Side-chain replacements in an antibody Fv modelled against a carboxymuconolactone decarboxylase-like protein

The starting design is an antibody Fv set against a carboxymuconolactone decarboxylase-like domain-containing protein from Actinomycetes, with its heavy chain on the target's N-terminal region and its light chain on a loop further along the sequence. All structures are computed, and every statement about binding is a prediction drawn from them, not a measurement. Numbering is sequential along each chain.

Target sequence: MTASYETGERYLRGREVLASMNNDPDGLAFWRDVDPDVGPELDRLLGEHCFGDIWAGDGLDKRTRRIIVITTLANQNRMVQLHGHVKSALQQGFTKREILEIFRQLIAYAGFPTALSSVEVARNAFAEFDAETAAAETAAAEAAVQP

Starting design: VH: DVQLQESGPSLVKPSQTLSLTCSVTGDSIAKKFWSWIRKFPGNRLEYMGYVFTRGGARYNPSLKSRISITRDTSKNQYYLDLNSVTTEDTATYYCANFVLDYWGQGTLVTVSA VL: DIVLTQSPATLSVTPGNSVSLSCRASQSILSELHWYQQKSHESPRLLIKYASSLVSGIPSRFSGSGSGTDFTLSINSVETEDFGMYFCQQDKKPPYTFGGGTKLEIK

Structure prediction before any mutation:
């Protein structure tokens, strides 16, 4: 059953923004299931407000917005969210070197501990991204040989 | 590498439904958006619409209620149905991923009596 | 709808010379403009994304510039394999749209 907000213009715009970055537009949908009332509200706010309104804005392109988010999460020590956004940046087309350069920049402005902790999280995210890419390629190869 | 391949009839009569299949290999269609685009004689490209992860779709308003895009994740395929076609629907039809960096080969569909 | 106007419609060039192709948007699309090449009987091939980011595997003689409403695809020292159609495409605002194309042909 599809909730009424899921067909609304702001929510769909948010999902299109995620898809335009090769991000899973349902990657935050697990919040929908944390509670029958709060879950759908969290999903709606993320889809409509975060992505549909803010990320879709005209002031900065999506690549710049990703850098701002990664920098903010790293400096606030939000390592769970940082891991997710590093993967999202790779999907969006950032190179691993570009992502590491963000953290190198933070040495000068947030110090070595912030930067080094972020690099460790990024290395784990890189490994996970690579494993997911390889698994998808293997599954596709196996499907291609099926009678 | 993601590969897409269109299949379906090359000739459709006016007023009938044009139905095409896109077969996708190299990635699962379940967690991504997938598009249909067409190129008219004279080189005009039109983005027709896309199917998204929960099986819904969003369409170019120019096609209104004539278009339906659906999917079958068990076959890793998605589909285009265009109802009530006219000769103005003669075009080469492409499937592609949402960001349009992987395209199928294209299939020419001629609408002719 | 956001209209993308490409000019010129046809551009004749001798191999070895350089060219620039224009795409103008009817309203700002920031840098969400992408360039495609399509040769006869082939699918479109992405060359440049986000106005200026060269896609991996595309020759460095291709470059893109611009933001807002005015965008340019440049080909330095055109090669015989470069002849064909070039399209710009925006994905800032649905419905997503393409330009009318520029045909690059041998002089």

Heavy Phe33 rests against target Arg15, Glu16, Ala19 and Pro25, with heavy Phe98 and Val99 alongside. In CDR-H2, heavy Tyr50 hydrogen-bonds to target Glu16, while heavy Arg54 forms a salt bridge with target Glu6 and heavy Arg58 with target Glu9 and Glu16. Light Lys92 pairs with target Asp58, and light Glu32 with target Lys62. Each trial is built on and compared with the baseline, the best design so far.

Trial 1 combines heavy p.Arg58Val with light p.Glu32Ser, and predicted affinity falls sharply. Neither new side chain is charged, so the salt bridges to target Glu9, Glu16 and Lys62 cannot be kept, and the Fv finds no reliable pose. This trial cannot apportion the loss between the replacements, and both are discarded.

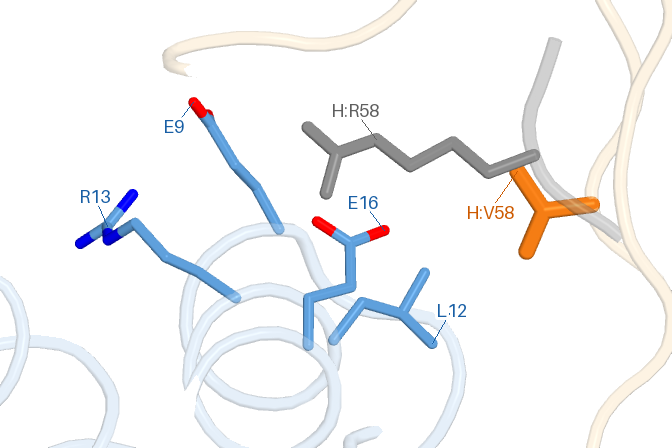
Heavy p.Arg58Val near target Glu9, Leu12, Arg13 and Glu16, with the old side chain gray, the new one orange and target residues blue. Dashes in these pictures mark polar contacts in a single prediction; the discussion ignores those that don't recur across predictions.

In trial 2, heavy p.Asp27Val leaves predicted affinity essentially unchanged. Neither side chain at this CDR-H1 position makes lasting contact with the target, which probably explains why the charge matters so little. The baseline stands.

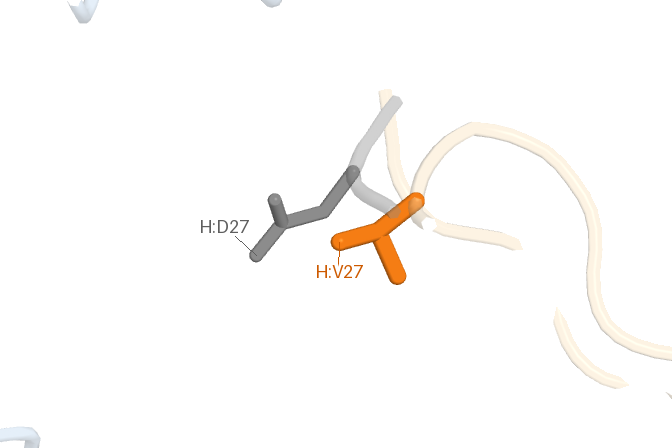
Heavy p.Asp27Val, with no target residue near enough to be drawn.

Light p.Glu32Leu, in trial 3, is strongly disfavored by the calculation and is dropped. Leucine offers similar bulk in CDR-L1 but no carboxylate for target Lys62, and the complex cannot be placed with confidence. This suggests that the charge pair helps to anchor the light chain.

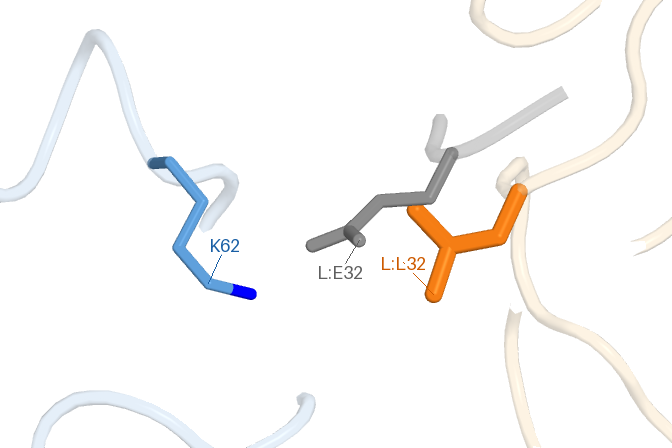
Light p.Glu32Leu beside target Lys62.

With heavy p.Gly56Val/p.Val99Pro in trial 4, predicted affinity is higher. Heavy Gly56 had no persistent contact, whereas valine lies against target Thr7 and Leu12, a plausible hydrophobic gain. In CDR-H3, proline shifts the contacts of heavy position 99 from target Ser20 and Asn22 to Ala19 and Ser20. Heavy Arg54 also gains a hydrogen bond to the backbone of target Met1, and the backbone of light Asp91 bonds to target Arg13. The replacements cannot be credited separately, and both enter the baseline.

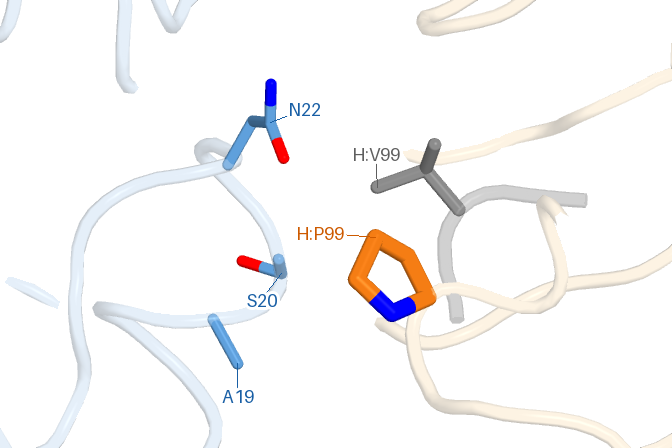
Heavy p.Val99Pro with target Ala19, Ser20 and Asn22.

Trial 5 makes light p.Tyr50Leu in CDR-L2, and predicted affinity rises. The tyrosine hydrogen-bonded to the backbone of target Ser20 and Met21, while leucine only grazes target Gln92. Elsewhere, heavy Arg54 picks up target Thr2 and heavy Phe98 leaves target Ser20. These contacts do not readily explain the gain. The leucine is carried forward.

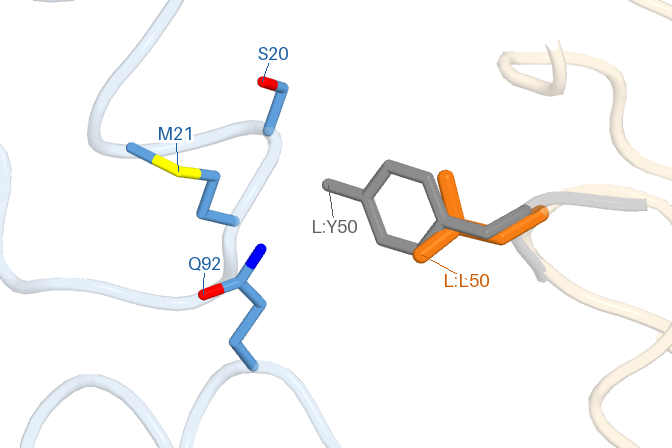
Light p.Tyr50Leu with target Ser20, Met21 and Gln92.

For heavy p.Phe52Thr with light p.Leu50Met, in trial 6, predicted affinity is much lower. In the baseline, the heavy Phe52 ring covers target Arg15, Pro25 and Asp26; the small threonine merely brushes target Leu12, and neighboring heavy Lys32 and Thr53 lose contacts with target Asp26. The light-chain methionine has no regular partner. Loss of the ring is the likelier cause, although it is not isolated here. Neither replacement is kept.

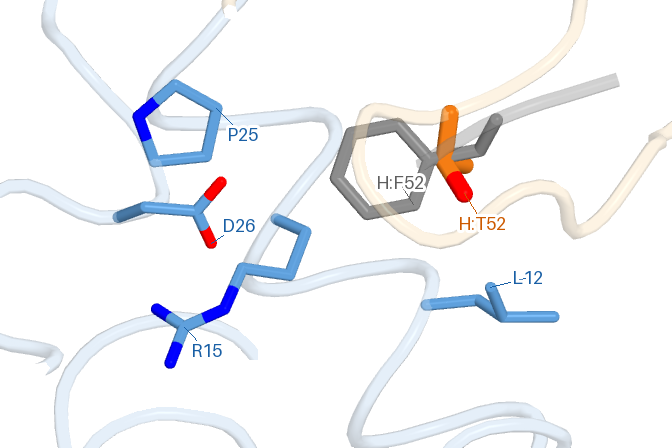
Heavy p.Phe52Thr with target Leu12, Arg15, Pro25 and Asp26.

Trial 7, heavy p.Phe33Glu/p.Arg58Tyr, is heavily disfavored by the calculation. No dependable pose emerges, so the explanation rests on the old contacts. Glutamate would put a negative charge where a ring lay against target Glu16, Ala19 and Pro25, and tyrosine cannot reproduce the salt bridges to target Glu9 and Glu16. Either could be responsible, and the baseline is retained.

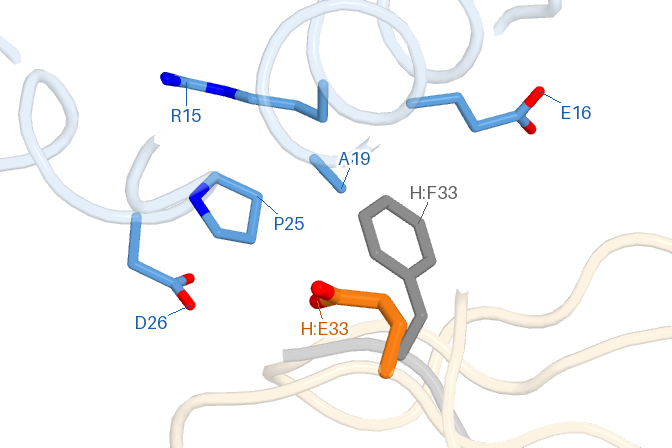
Heavy p.Phe33Glu, laid onto the earlier design's pose, with target Arg15, Glu16, Ala19, Pro25 and Asp26.

In trial 8, heavy p.Phe52Tyr/p.Ala57Thr is favored by the calculation. Tyrosine preserves the ring's packing against target Arg15, Pro25 and Asp26 and adds hydrogen bonds to Arg15, Asp26 and the Pro25 backbone. Threonine, replacing an alanine without stable contacts, just reaches target Leu12. A ring bearing a hydroxyl seems well matched to this partly polar patch, though the tyrosine is not tested alone. Both replacements join the baseline.

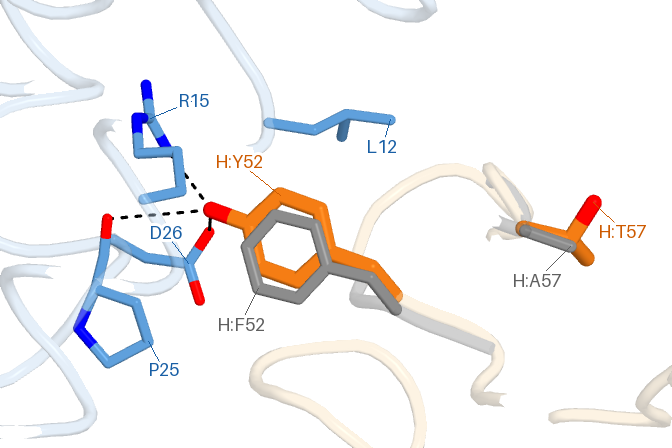
Heavy p.Phe52Tyr/p.Ala57Thr with target Leu12, Arg15, Pro25 and Asp26.

Predicted affinity holds about level with light p.Glu32Asp in trial 9. The shorter aspartate gives up packing against target Lys62 but keeps the salt bridge, and light Ser31 gains a hydrogen bond to target Asp61. Read with the serine and leucine variants, this suggests that negative charge matters more than length here. The baseline keeps glutamate.

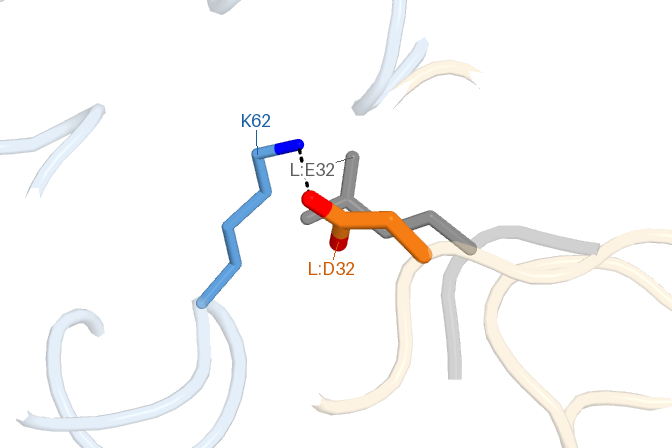
Light p.Glu32Asp beside target Lys62.

Trial 10 introduces heavy p.Arg54His/p.Thr57Val, and predicted affinity falls. The arginine, despite lying near the like-charged target Arg32, made a salt bridge with target Glu6, touched Thr2 and bonded to the Met1 backbone. Histidine, shorter and mostly neutral, manages only a hydrogen bond to Glu6. Valine skims target Leu12 much as threonine did, so the histidine is the more probable cause. The pair is set aside.

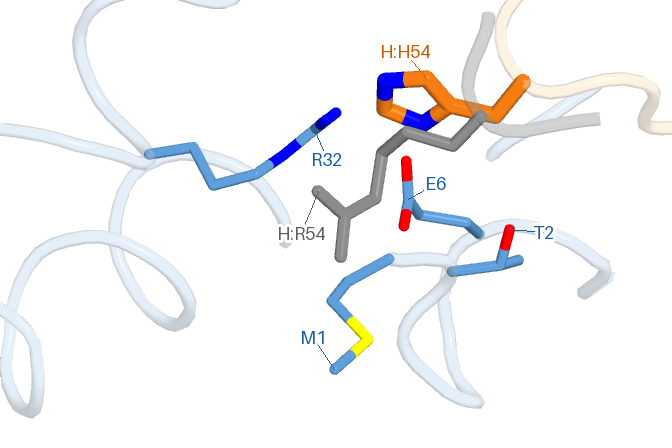
Heavy p.Arg54His with target Met1, Thr2, Glu6 and Arg32.

With heavy p.Phe33Leu in trial 11, predicted affinity is lower. Leucine still meets target Glu16 and Pro25 but no longer reaches Arg15 or Ala19. Hydrophobic character alone appears insufficient at this CDR-H1 position, where a broad, flat ring spans more of the surface. Phenylalanine stays.

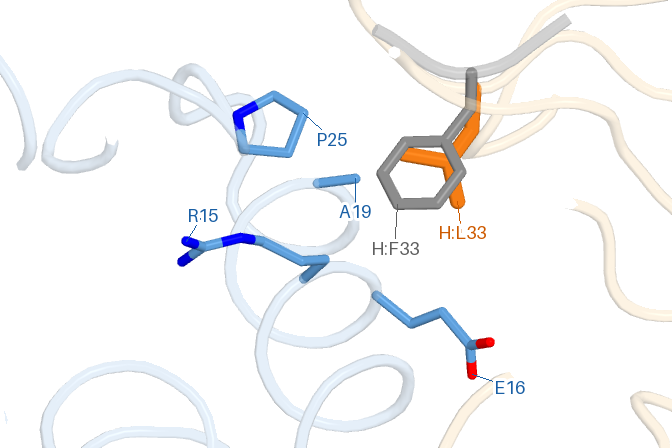
Heavy p.Phe33Leu with target Arg15, Glu16, Ala19 and Pro25.

In trial 12, heavy p.Phe33Asn/p.Tyr52Asn lowers predicted affinity steeply. Both rings give way to small amides, with heavy Asn33 only glancing off target Ala19 and heavy Asn52 off target Leu12 and Arg15. Heavy Lys31 and Lys32 also lose their hold on the target's Pro25 and Asp26 segment, suggesting that the damage spreads along CDR-H1. The baseline is unchanged.

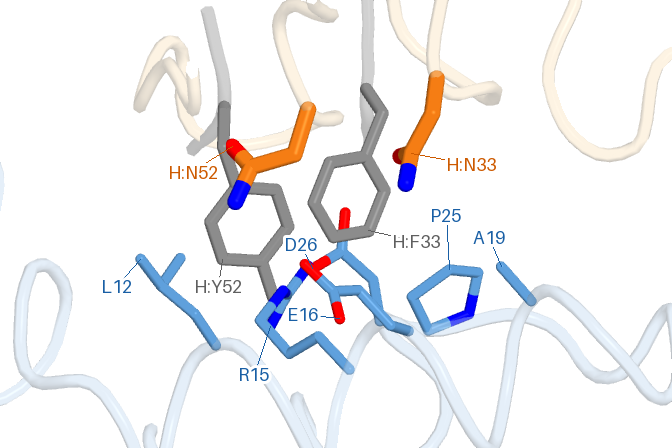
Heavy p.Phe33Asn/p.Tyr52Asn with target Leu12, Arg15, Glu16, Ala19, Pro25 and Asp26.

Trial 13 takes heavy p.Tyr52Asn alone, and it is disfavored by the calculation. The tyrosine's packing and hydrogen bonds to target Arg15, Pro25 and Asp26 disappear, as do the same heavy Lys31 and Lys32 contacts. A new bond from heavy Thr53 to target Arg15 evidently does not compensate, and tyrosine is retained. The milder loss than in trial 12 implies that replacing heavy Phe33 carried its own cost there.

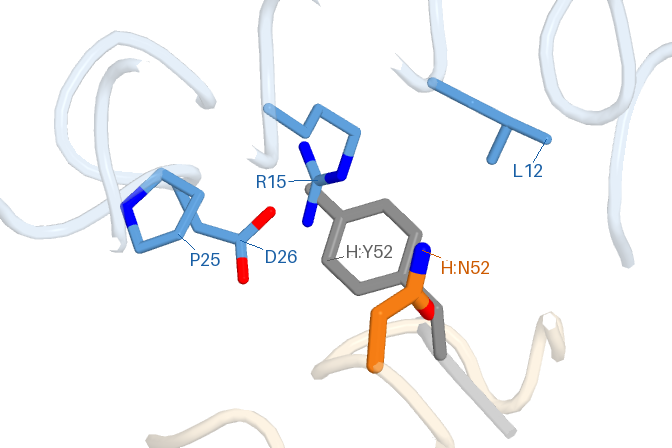
Heavy p.Tyr52Asn with target Leu12, Arg15, Pro25 and Asp26.

Predicted affinity is far lower for heavy p.Phe33Asp in trial 14. Aspartate forms a salt bridge with target Arg15 but gives up all of the ring's packing. Heavy Lys31 and Lys32 lose target Pro25 and Asp26, and heavy Tyr52 gains contacts with target Glu6 and Leu12, suggesting a shifted pose. A new charge pair seems a poor exchange for the aromatic surface, and the replacement is rejected.

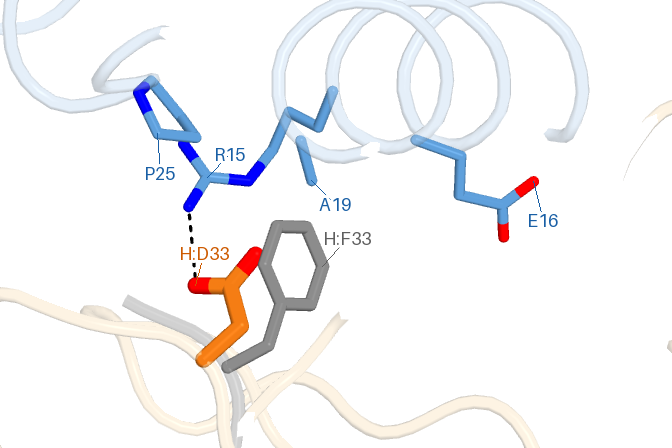
Heavy p.Phe33Asp with target Arg15, Glu16, Ala19 and Pro25.

Trial 15 alters CDR-L3 with light p.Pro94Ser/p.Tyr96Trp, and predicted affinity barely moves. Serine loses the proline's contact with target Arg13. Tryptophan still lies against target Glu16 but lacks the tyrosine's hydrogen bonds to Arg13 and Glu16. The contacts leave it unclear why these losses cost so little. Neither replacement is adopted.

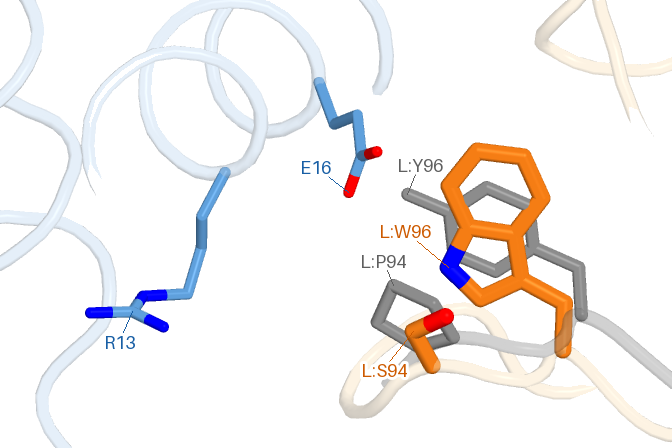
Light p.Pro94Ser/p.Tyr96Trp with target Arg13 and Glu16.

The best design overall is that of trial 8, carrying heavy p.Phe52Tyr/p.Gly56Val/p.Ala57Thr/p.Val99Pro and light p.Tyr50Leu. Its interface is modelled with confidence, and its predicted affinity is far higher than at the start.

Final design: VH: DVQLQESGPSLVKPSQTLSLTCSVTGDSIAKKFWSWIRKFPGNRLEYMGYVYTRGVTRYNPSLKSRISITRDTSKNQYYLDLNSVTTEDTATYYCANFPLDYWGQGTLVTVSA VL: DIVLTQSPATLSVTPGNSVSLSCRASQSILSELHWYQQKSHESPRLLIKLASSLVSGIPSRFSGSGSGTDFTLSINSVETEDFGMYFCQQDKKPPYTFGGGTKLEIK

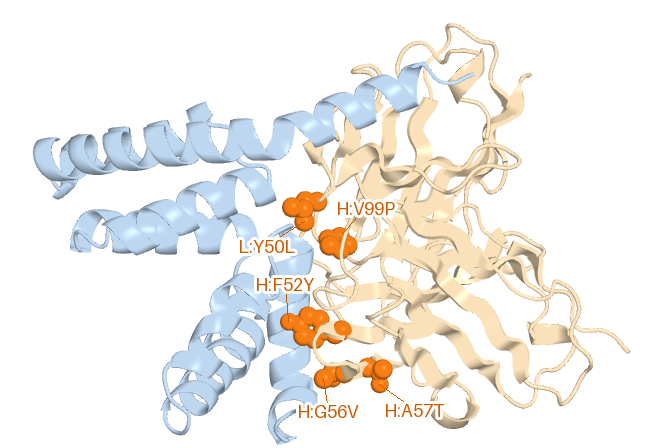
The whole final complex, with the target pale blue, the binder pale orange and side chains that differ from the start shown as orange spheres.

Against this target, the predictions favor aromatic rings over the surface running from target Arg15 to Asp26: phenylalanine at heavy 33, and tyrosine at heavy 52, where the hydroxyl finds polar partners. They also favor an acid of either length at light 32, facing target Lys62. Arginines at heavy 54 and 58 complement target Glu6, Glu9 and Glu16 and appear worth keeping, though each is replaced only in combination. Valine at heavy 56 together with proline at heavy 99 is favored, as is leucine over tyrosine at light 50, while heavy 27 and the light 94 and 96 pair tolerate the changes tried. The predictions argue against smaller, non-aromatic side chains at heavy 33 or 52, even one that gains a salt bridge, and against removing the charge opposite target Lys62.